# A minibinder for the C2 domain of phosphatidylinositol 3-kinase 3

The surface this binder covers combines a helical stretch, bearing both nonpolar and charged side chains, with strands and loops rich in aromatic and aliphatic residues. It belongs to the C2 PI3K-type domain of phosphatidylinositol 3-kinase 3 from *Dictyostelium discoideum*.

Target sequence: VTENLQVRLLHAHEIFASKASEIIGTDSPSIQLFIEAAVYFGGELLATQSSKLVSFQDTVVWNEWVNIPLAVSNIPNGARMCLGLNARYRGDIFNIGWVGHRLFDSKGILNTFAPFSLLLWPGKINPIGTCVDNLESKDQAIIIAFEFK

The binder has 70 residues and meets the target with two helices.

Starting design: PSKKKEKEIEENLDQFLRKLLGYVEEVSEINYKRPEEGKPPITRKEMNEEIDKMAKDFKEKVKKVKERPD

The predicted pose of the binder on its target:
């Protein structure tokens, strides 16, 4: 019996422009953020699990271990974790940004060494769209931090 | 502030939030199509500049409501 993939969703910040963030902060309970943690192999979704909802703040903190219902031993090499940052507002879901990152290194070892801090592409998870990191400036992109166990 | 003013401010806030969130999703759709159209993607900087304009407009609308006599 092998353990399921575990991902710790730490935090996200710079989600909205500074002036908008100030306004949203006055009504932060109405906007809630969650992350969809999805494992893809190419365009095929293997498993997914969403985080808890957290009300908007300048830095949104989950600090949550999420169990992906997929045994690590069953994950093919080349699979990616795709994280989608979403907002819920009065029952509607809006796709804010996403990032994909390989689960295993070139030797097939799960990347558990240290947390990742990555820049999000705009919009919804698009596992076929790109397999490279967003190289936009930190000042210009949403930053999400996460790690594997 | 009066109940009427409070409701008006809440309506303006809802309009602002929906416009902001809708725009963020719209940029995602535009950038998905941009390679087929031979256009560079909308950058996050450009998107943020537009969102800041929306925020400025909202603040002006709220200011006018608060300054109005009941």
């Amino acid at each position: 019996v092998t353990e399921n993939l575990q991902v710790r969703l730490l935090h996200a910040h710079e989600i909205f422009a500074s002036k908008a963030s100030e306004i949203i902060g006055t009504d932060s309970p109405s906007i809630q953020l969650f992350i969809e943690a999805a494992v893809y192999f190419g365009g095929e979704l293997l498993a997914t699990q969403s985080s808890k909802l957290v009300s908007f703040q300048d830095t949104v903190v989950w600090n949550e271990w999420v169990n992906i219902p997929l045994a690590v031993s069953n994950i093919p090499n080349g699979a990616r974790m795709c994280l989608g940052l979403n907002a819920r507002y009065r029952g509607d879901i809006f796709n804010i940004g996403w990032v994909g990152h390989r689960l295993f290194d070139s030797k097939g070892i799960l990347n558990t060494f240290a947390p990742f801090s990555l820049l999000l592409w705009p919009g919804k998870i698009n596992p076929i769209g790109t397999c490279v990191d967003n190289l936009e400036s930190k000042d210009q992109a949403i930053i999400i931090a996460f790690e594997f166990k | 502030p009066s109940k009427k003013k409070e409701k008006e401010i809440e309506e303006n806030l809802d309009q602002f939030l929906r416009k902001l969130l809708g725009y963020v999703e719209e940029v995602s759709e535009i950038n998905y199509k941009r390679p087929e159209e031979g256009k560079p993607p909308i950058t996050r900087k450009e998107m943020n500049e537009e969102i800041d304009k929306m925020a400025k407009d909202f603040k002006e609308k709220v200011k006018k409501v608060k300054e109005r006599p009941d």

All structures and binding outcomes here are computed predictions, with no measurements behind them. Each trial makes substitutions in the working design, the best so far, and is compared with it.

## Y32->N

Binder Y32, in helix 1, grazes target N126. What happens when asparagine replaces it?

Result: Predicted binding is about the same, and Y32 stays. Asparagine makes no lasting target contact, suggesting that the ring contributes little in this design.

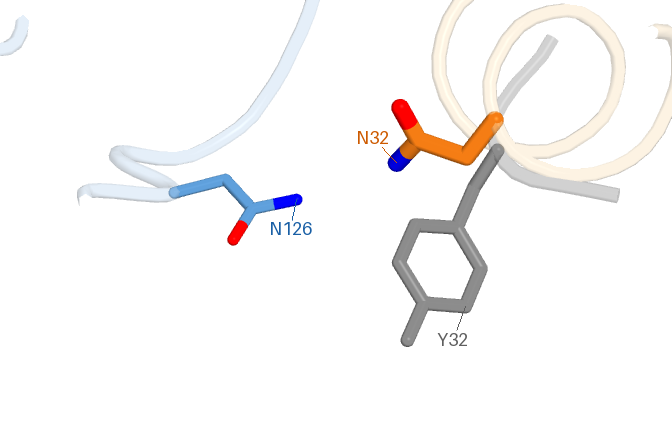
Y32->N near target N126, with the old side chain gray, the new one orange and target residues blue. Only one of the repeated predictions is pictured each time, with dashes for its possible hydrogen bonds; the description keeps to bonds found in a majority of the models.

## R18->E + E25->T + R44->Y

In helix 1, binder R18 touches target Y89 and pairs with D92 near the like-charged R90, while binder E25 meets target F94 and the N95 backbone. Binder R44, in helix 2, contacts target Q140 to I142 and the E14 and I15 backbone. How does replacing all three fare?

Result: The variant is about level by the score and is set aside. E18 forms a salt bridge with target R90, and Y44 reaches target L120 to P122, but T25 loses the backbone hydrogen bond. Gains and losses may cancel.

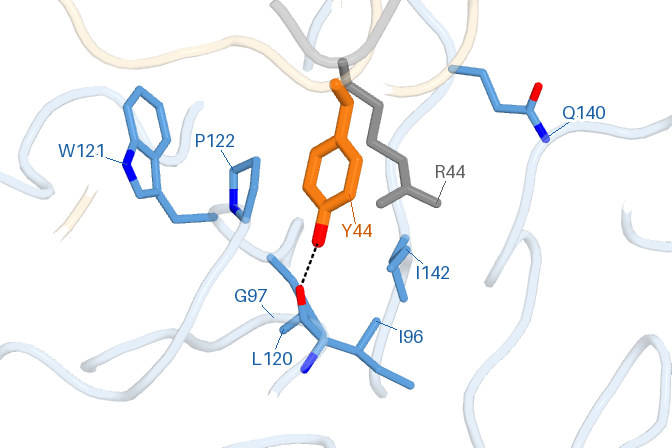
R44->Y among target I96, L120, W121, P122 and I142.

## N31->V

Does valine suit the helix 1 position where binder N31 brushes target P122?

Result: Computed binding hardly moves, so N31 remains. Valine finds no stable partner, and the position appears peripheral.

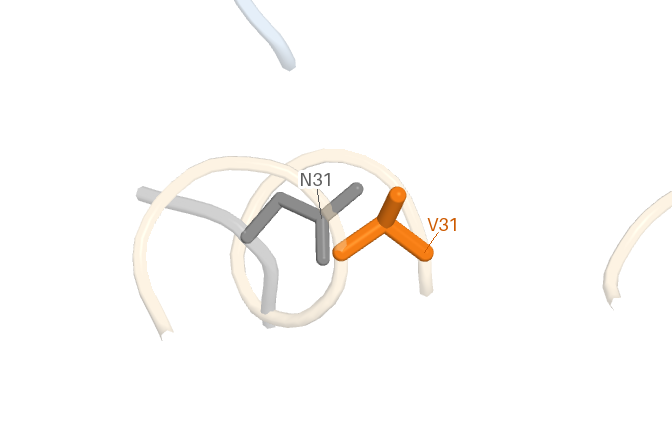
N31->V, with the old binder overlaid on the new pose and no target residue close enough to draw.

## S28->W

Binder S28, in helix 1, lightly touches target P122, G123 and K124. What does tryptophan do here?

Result: It is predicted to weaken binding and is dropped. The ring lies against target G123, K124 and N126, but binder L13, F16 and L21 each lose a contact. Its bulk may shift the rest of the helix.

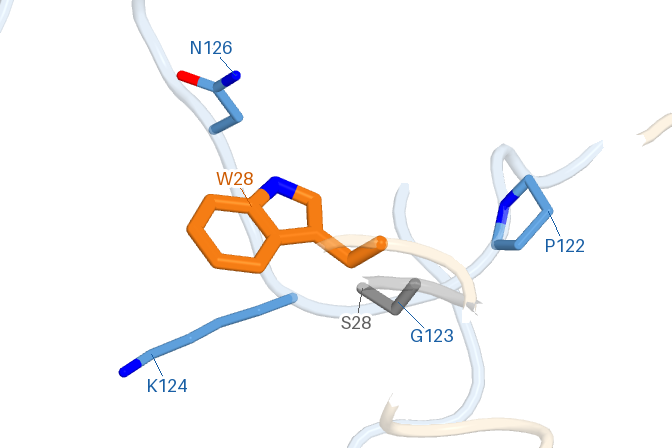
S28->W beside target P122, G123, K124 and N126.

## F16->I + N48->V

Binder F16, in helix 1, rests on target A20 and I23, and binder N48, in helix 2, on target A17. How do branched aliphatic replacements compare?

Result: The pair is inferior by the score and is not kept. V48 still meets target A17, whereas I16 only skims target I23. Lost coverage of the target helix is a plausible cause, though neither substitution is tested alone.

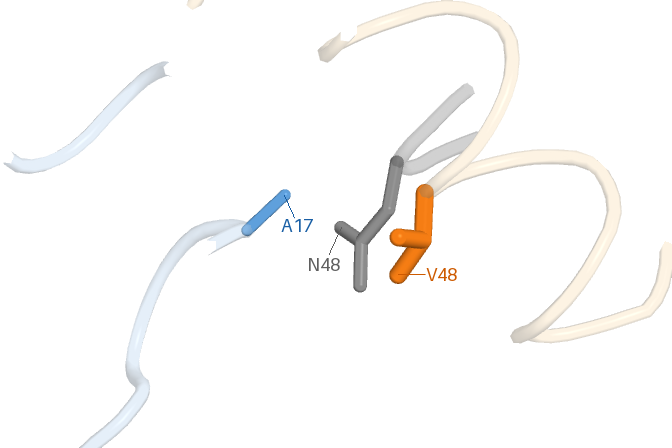
N48->V beside target A17.

## L21->M + T43->K + K45->S

Binder L21, in helix 1, nestles among target F16, Y89 and F94. The binder's loop residue T43 grazes target E136, and its K45, in helix 2, has no regular partner. What follows from changing them together?

Result: Modelled binding weakens, leaving the working design unchanged. M21 reaches target I31 and A87 but leaves Y89; K43 brushes target Q140, and S45 meets target D139. Losing the Y89 contact may matter, as may the loss of binder E25's backbone hydrogen bond.

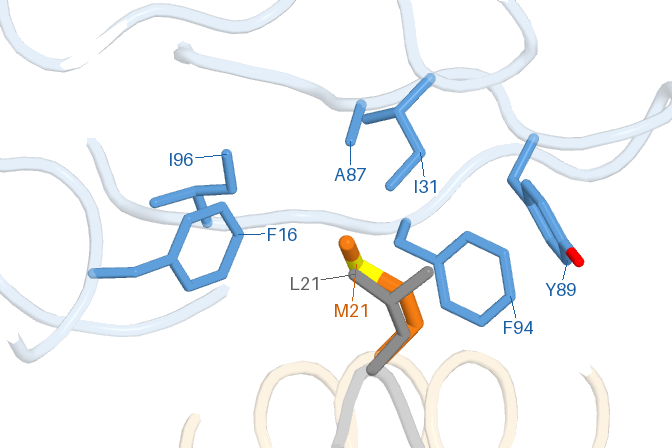
L21->M among target F16, I31, A87, Y89 and F94.

## Y32->L + K59->R

Binder Y32 skims target N126, while binder K59, in helix 2, pairs with target E22 and leans on I23. Do leucine and arginine make a difference?

Result: The score shows essentially a tie, and neither is retained. L32 has no persistent contact, and R59 reproduces lysine's interactions, so either positive side chain seems to serve.

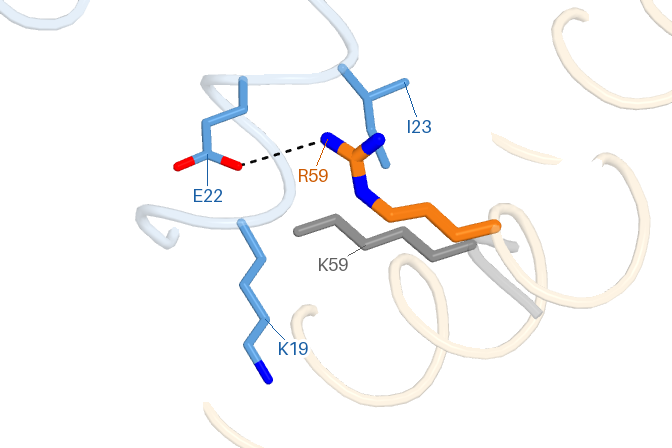
K59->R with target K19, E22 and I23.

## D14->W + A55->I

Binder D14, in helix 1, hydrogen-bonds to target Y89 and forms a salt bridge with R90. Binder A55, in helix 2, sits against target K19. What comes of larger, nonpolar side chains?

Result: They are predicted to weaken binding greatly and are discarded. The binder cannot be placed reliably, so new contacts are unknown. Lost polar pairing or crowding at either site could be responsible.

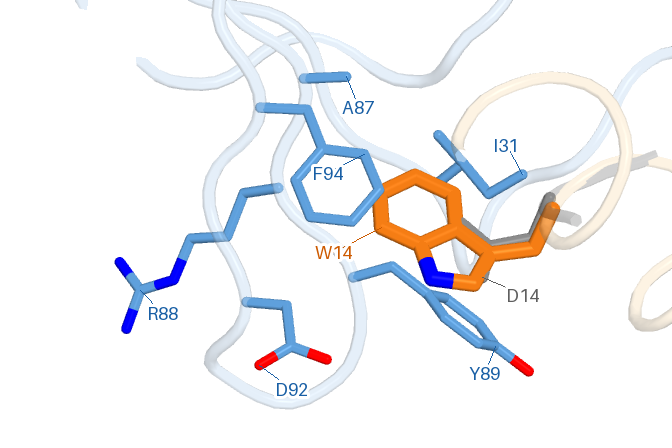
D14->W near target I31, Y89, D92 and F94, with the old binder overlaid on the new pose.

## L21->F

What if binder L21, which touches target F16, Y89 and F94, becomes phenylalanine?

Result: Slightly superior by the score, this becomes the working design. F21 keeps those partners and adds target A87 and I96, probably filling the hydrophobic patch more fully.

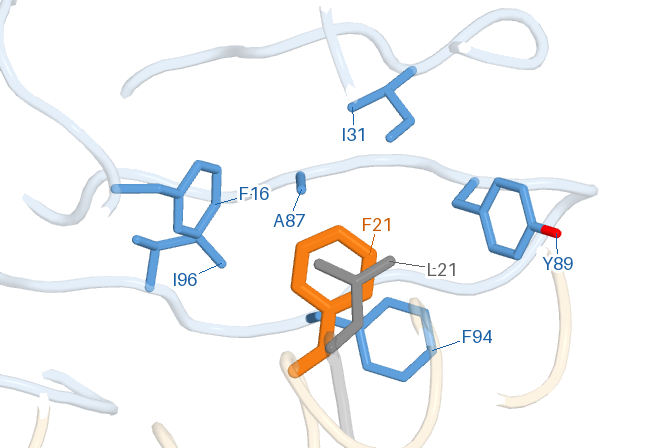
L21->F among target F16, A87, Y89, F94 and I96.

## R18->M + F21->M

Binder R18 contacts target Y89 and D92, and binder F21 fills the hydrophobic patch. Can methionine stand in for both?

Result: Binding is predicted to weaken, so R18 and F21 stay. M18 lies along target Y89 and R90 without the D92 salt bridge. M21 gains target I31 but gives up A87, Y89 and I96. Either loss could contribute.

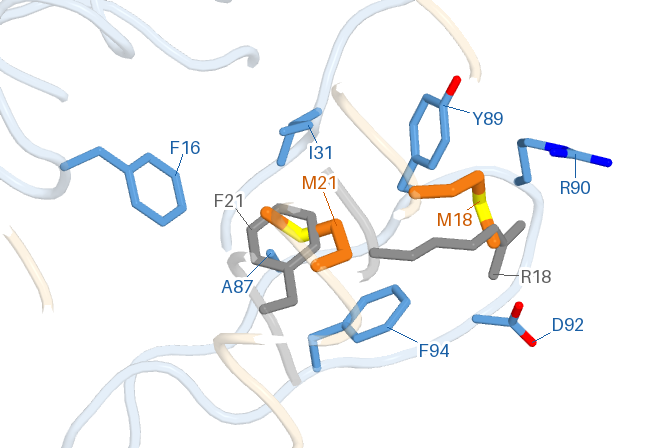
R18->M + F21->M with target F16, Y89, R90, D92 and F94.

## K56->D + F58->Y

In helix 2, binder K56 has no consistent target contact, and binder F58 rests on target I23. What do a reversed charge and an added hydroxyl bring?

Result: The pair is predicted to strengthen binding and is carried forward. D56 forms a salt bridge with target K19, while Y58 keeps target I23 and hydrogen-bonds to D27. Both plausibly complement the target helix's charges, though their shares are unresolved.

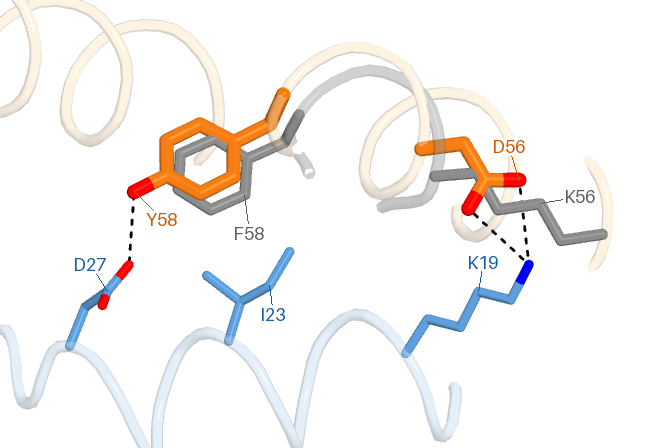
K56->D + F58->Y with target K19, I23 and D27.

## S28->G + P35->Y + D52->N

In helix 1, binder S28 brushes target P122 to K124, and binder P35 has no firm contact. Binder D52, in helix 2, touches target K19. How does this combination perform?

Result: It is far superior by the score and becomes the working design. Y35 reaches target G129, N52 hydrogen-bonds to the target K19 backbone, and G28 only grazes the target. Binder Y32 and P41 also settle against target N126 and W121, respectively. Less bulk at 28 and removal of a helical proline may improve the fit, but no substitution is isolated.

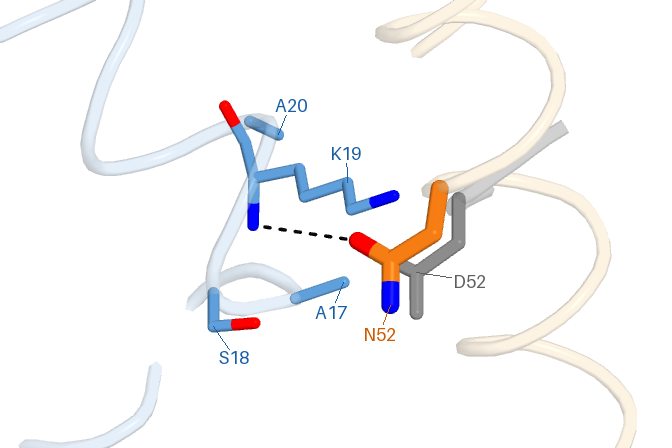
D52->N beside target A17, S18, K19 and A20.

## L17->I + F21->M + N52->E

Binder L17, in helix 1, contacts target I24, P29, I31 and Y89. Binder F21 occupies the hydrophobic patch, and binder N52 holds the target K19 backbone. What is the effect of exchanging these?

Result: Expected binding is roughly unchanged, and the working design stands. I17 keeps leucine's partners, M21 loses target F16 and Y89, and E52 adds target A17 and a hydrogen bond to the S18 backbone, perhaps compensating.

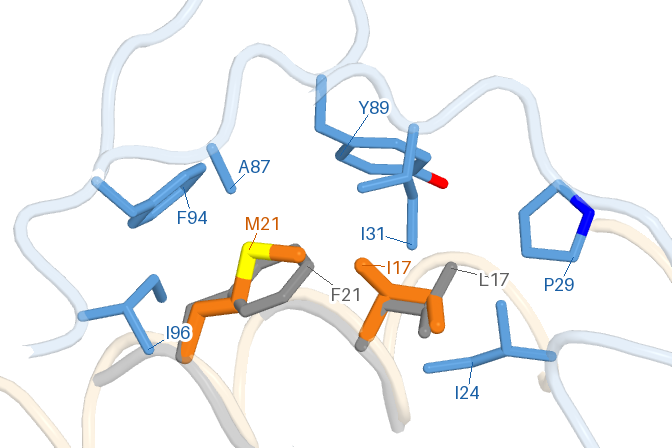
L17->I + F21->M among target I24, P29, I31, Y89 and F94.

## E25->S

Binder E25 lies across target F94 and N95, hydrogen-bonding to the latter's backbone. How does serine compare?

Result: Serine is slightly inferior by the score and is not adopted. It only brushes target N95 and G123, and is probably too short to keep the hydrogen bond, which threonine also loses.

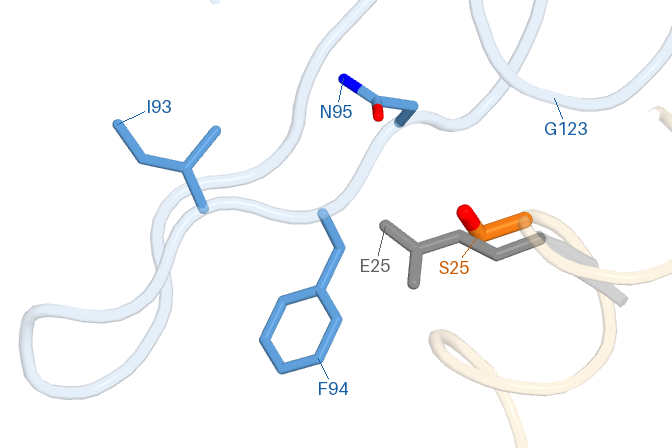
E25->S near target I93, F94, N95 and G123.

## What does this target want from a binder?

The best design overall carries L21->F + S28->G + P35->Y + D52->N + K56->D + F58->Y. It is far superior to the start by the score, and its interface is predicted with confidence.

Final design: PSKKKEKEIEENLDQFLRKLFGYVEEVGEINYKRYEEGKPPITRKEMNEEINKMADDYKEKVKKVKERPD

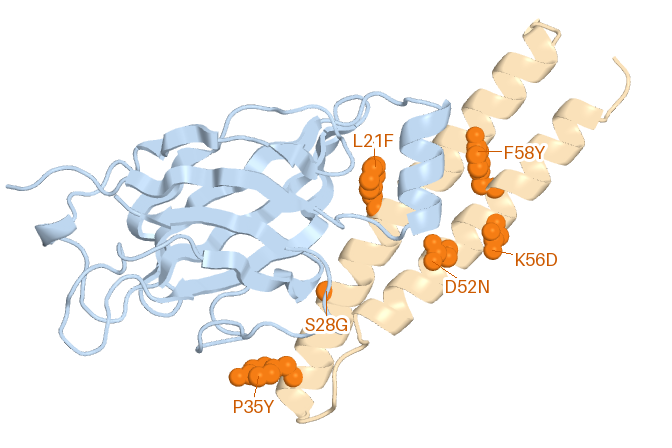
The final complex, with the target pale blue, the binder pale orange and side chains that differ from the start as orange spheres.

On binder helix 1, the predictions favor a nonpolar face: phenylalanine at 16, leucine or possibly isoleucine at 17, and, by a slight margin, phenylalanine at 21. Around it, binder D14, R18 and E25 provide polar links to target R90, D92 and the N95 backbone, respectively.

On helix 2, they favor D56 with Y58, facing target K19 and D27, and accept lysine or arginine at 59 opposite target E22. Binder G28, Y35 and N52 are favored as a group.

They argue against tryptophan at 28, mildly against serine at 25, and most strongly against placing bulky nonpolar residues at 14 and 55 together.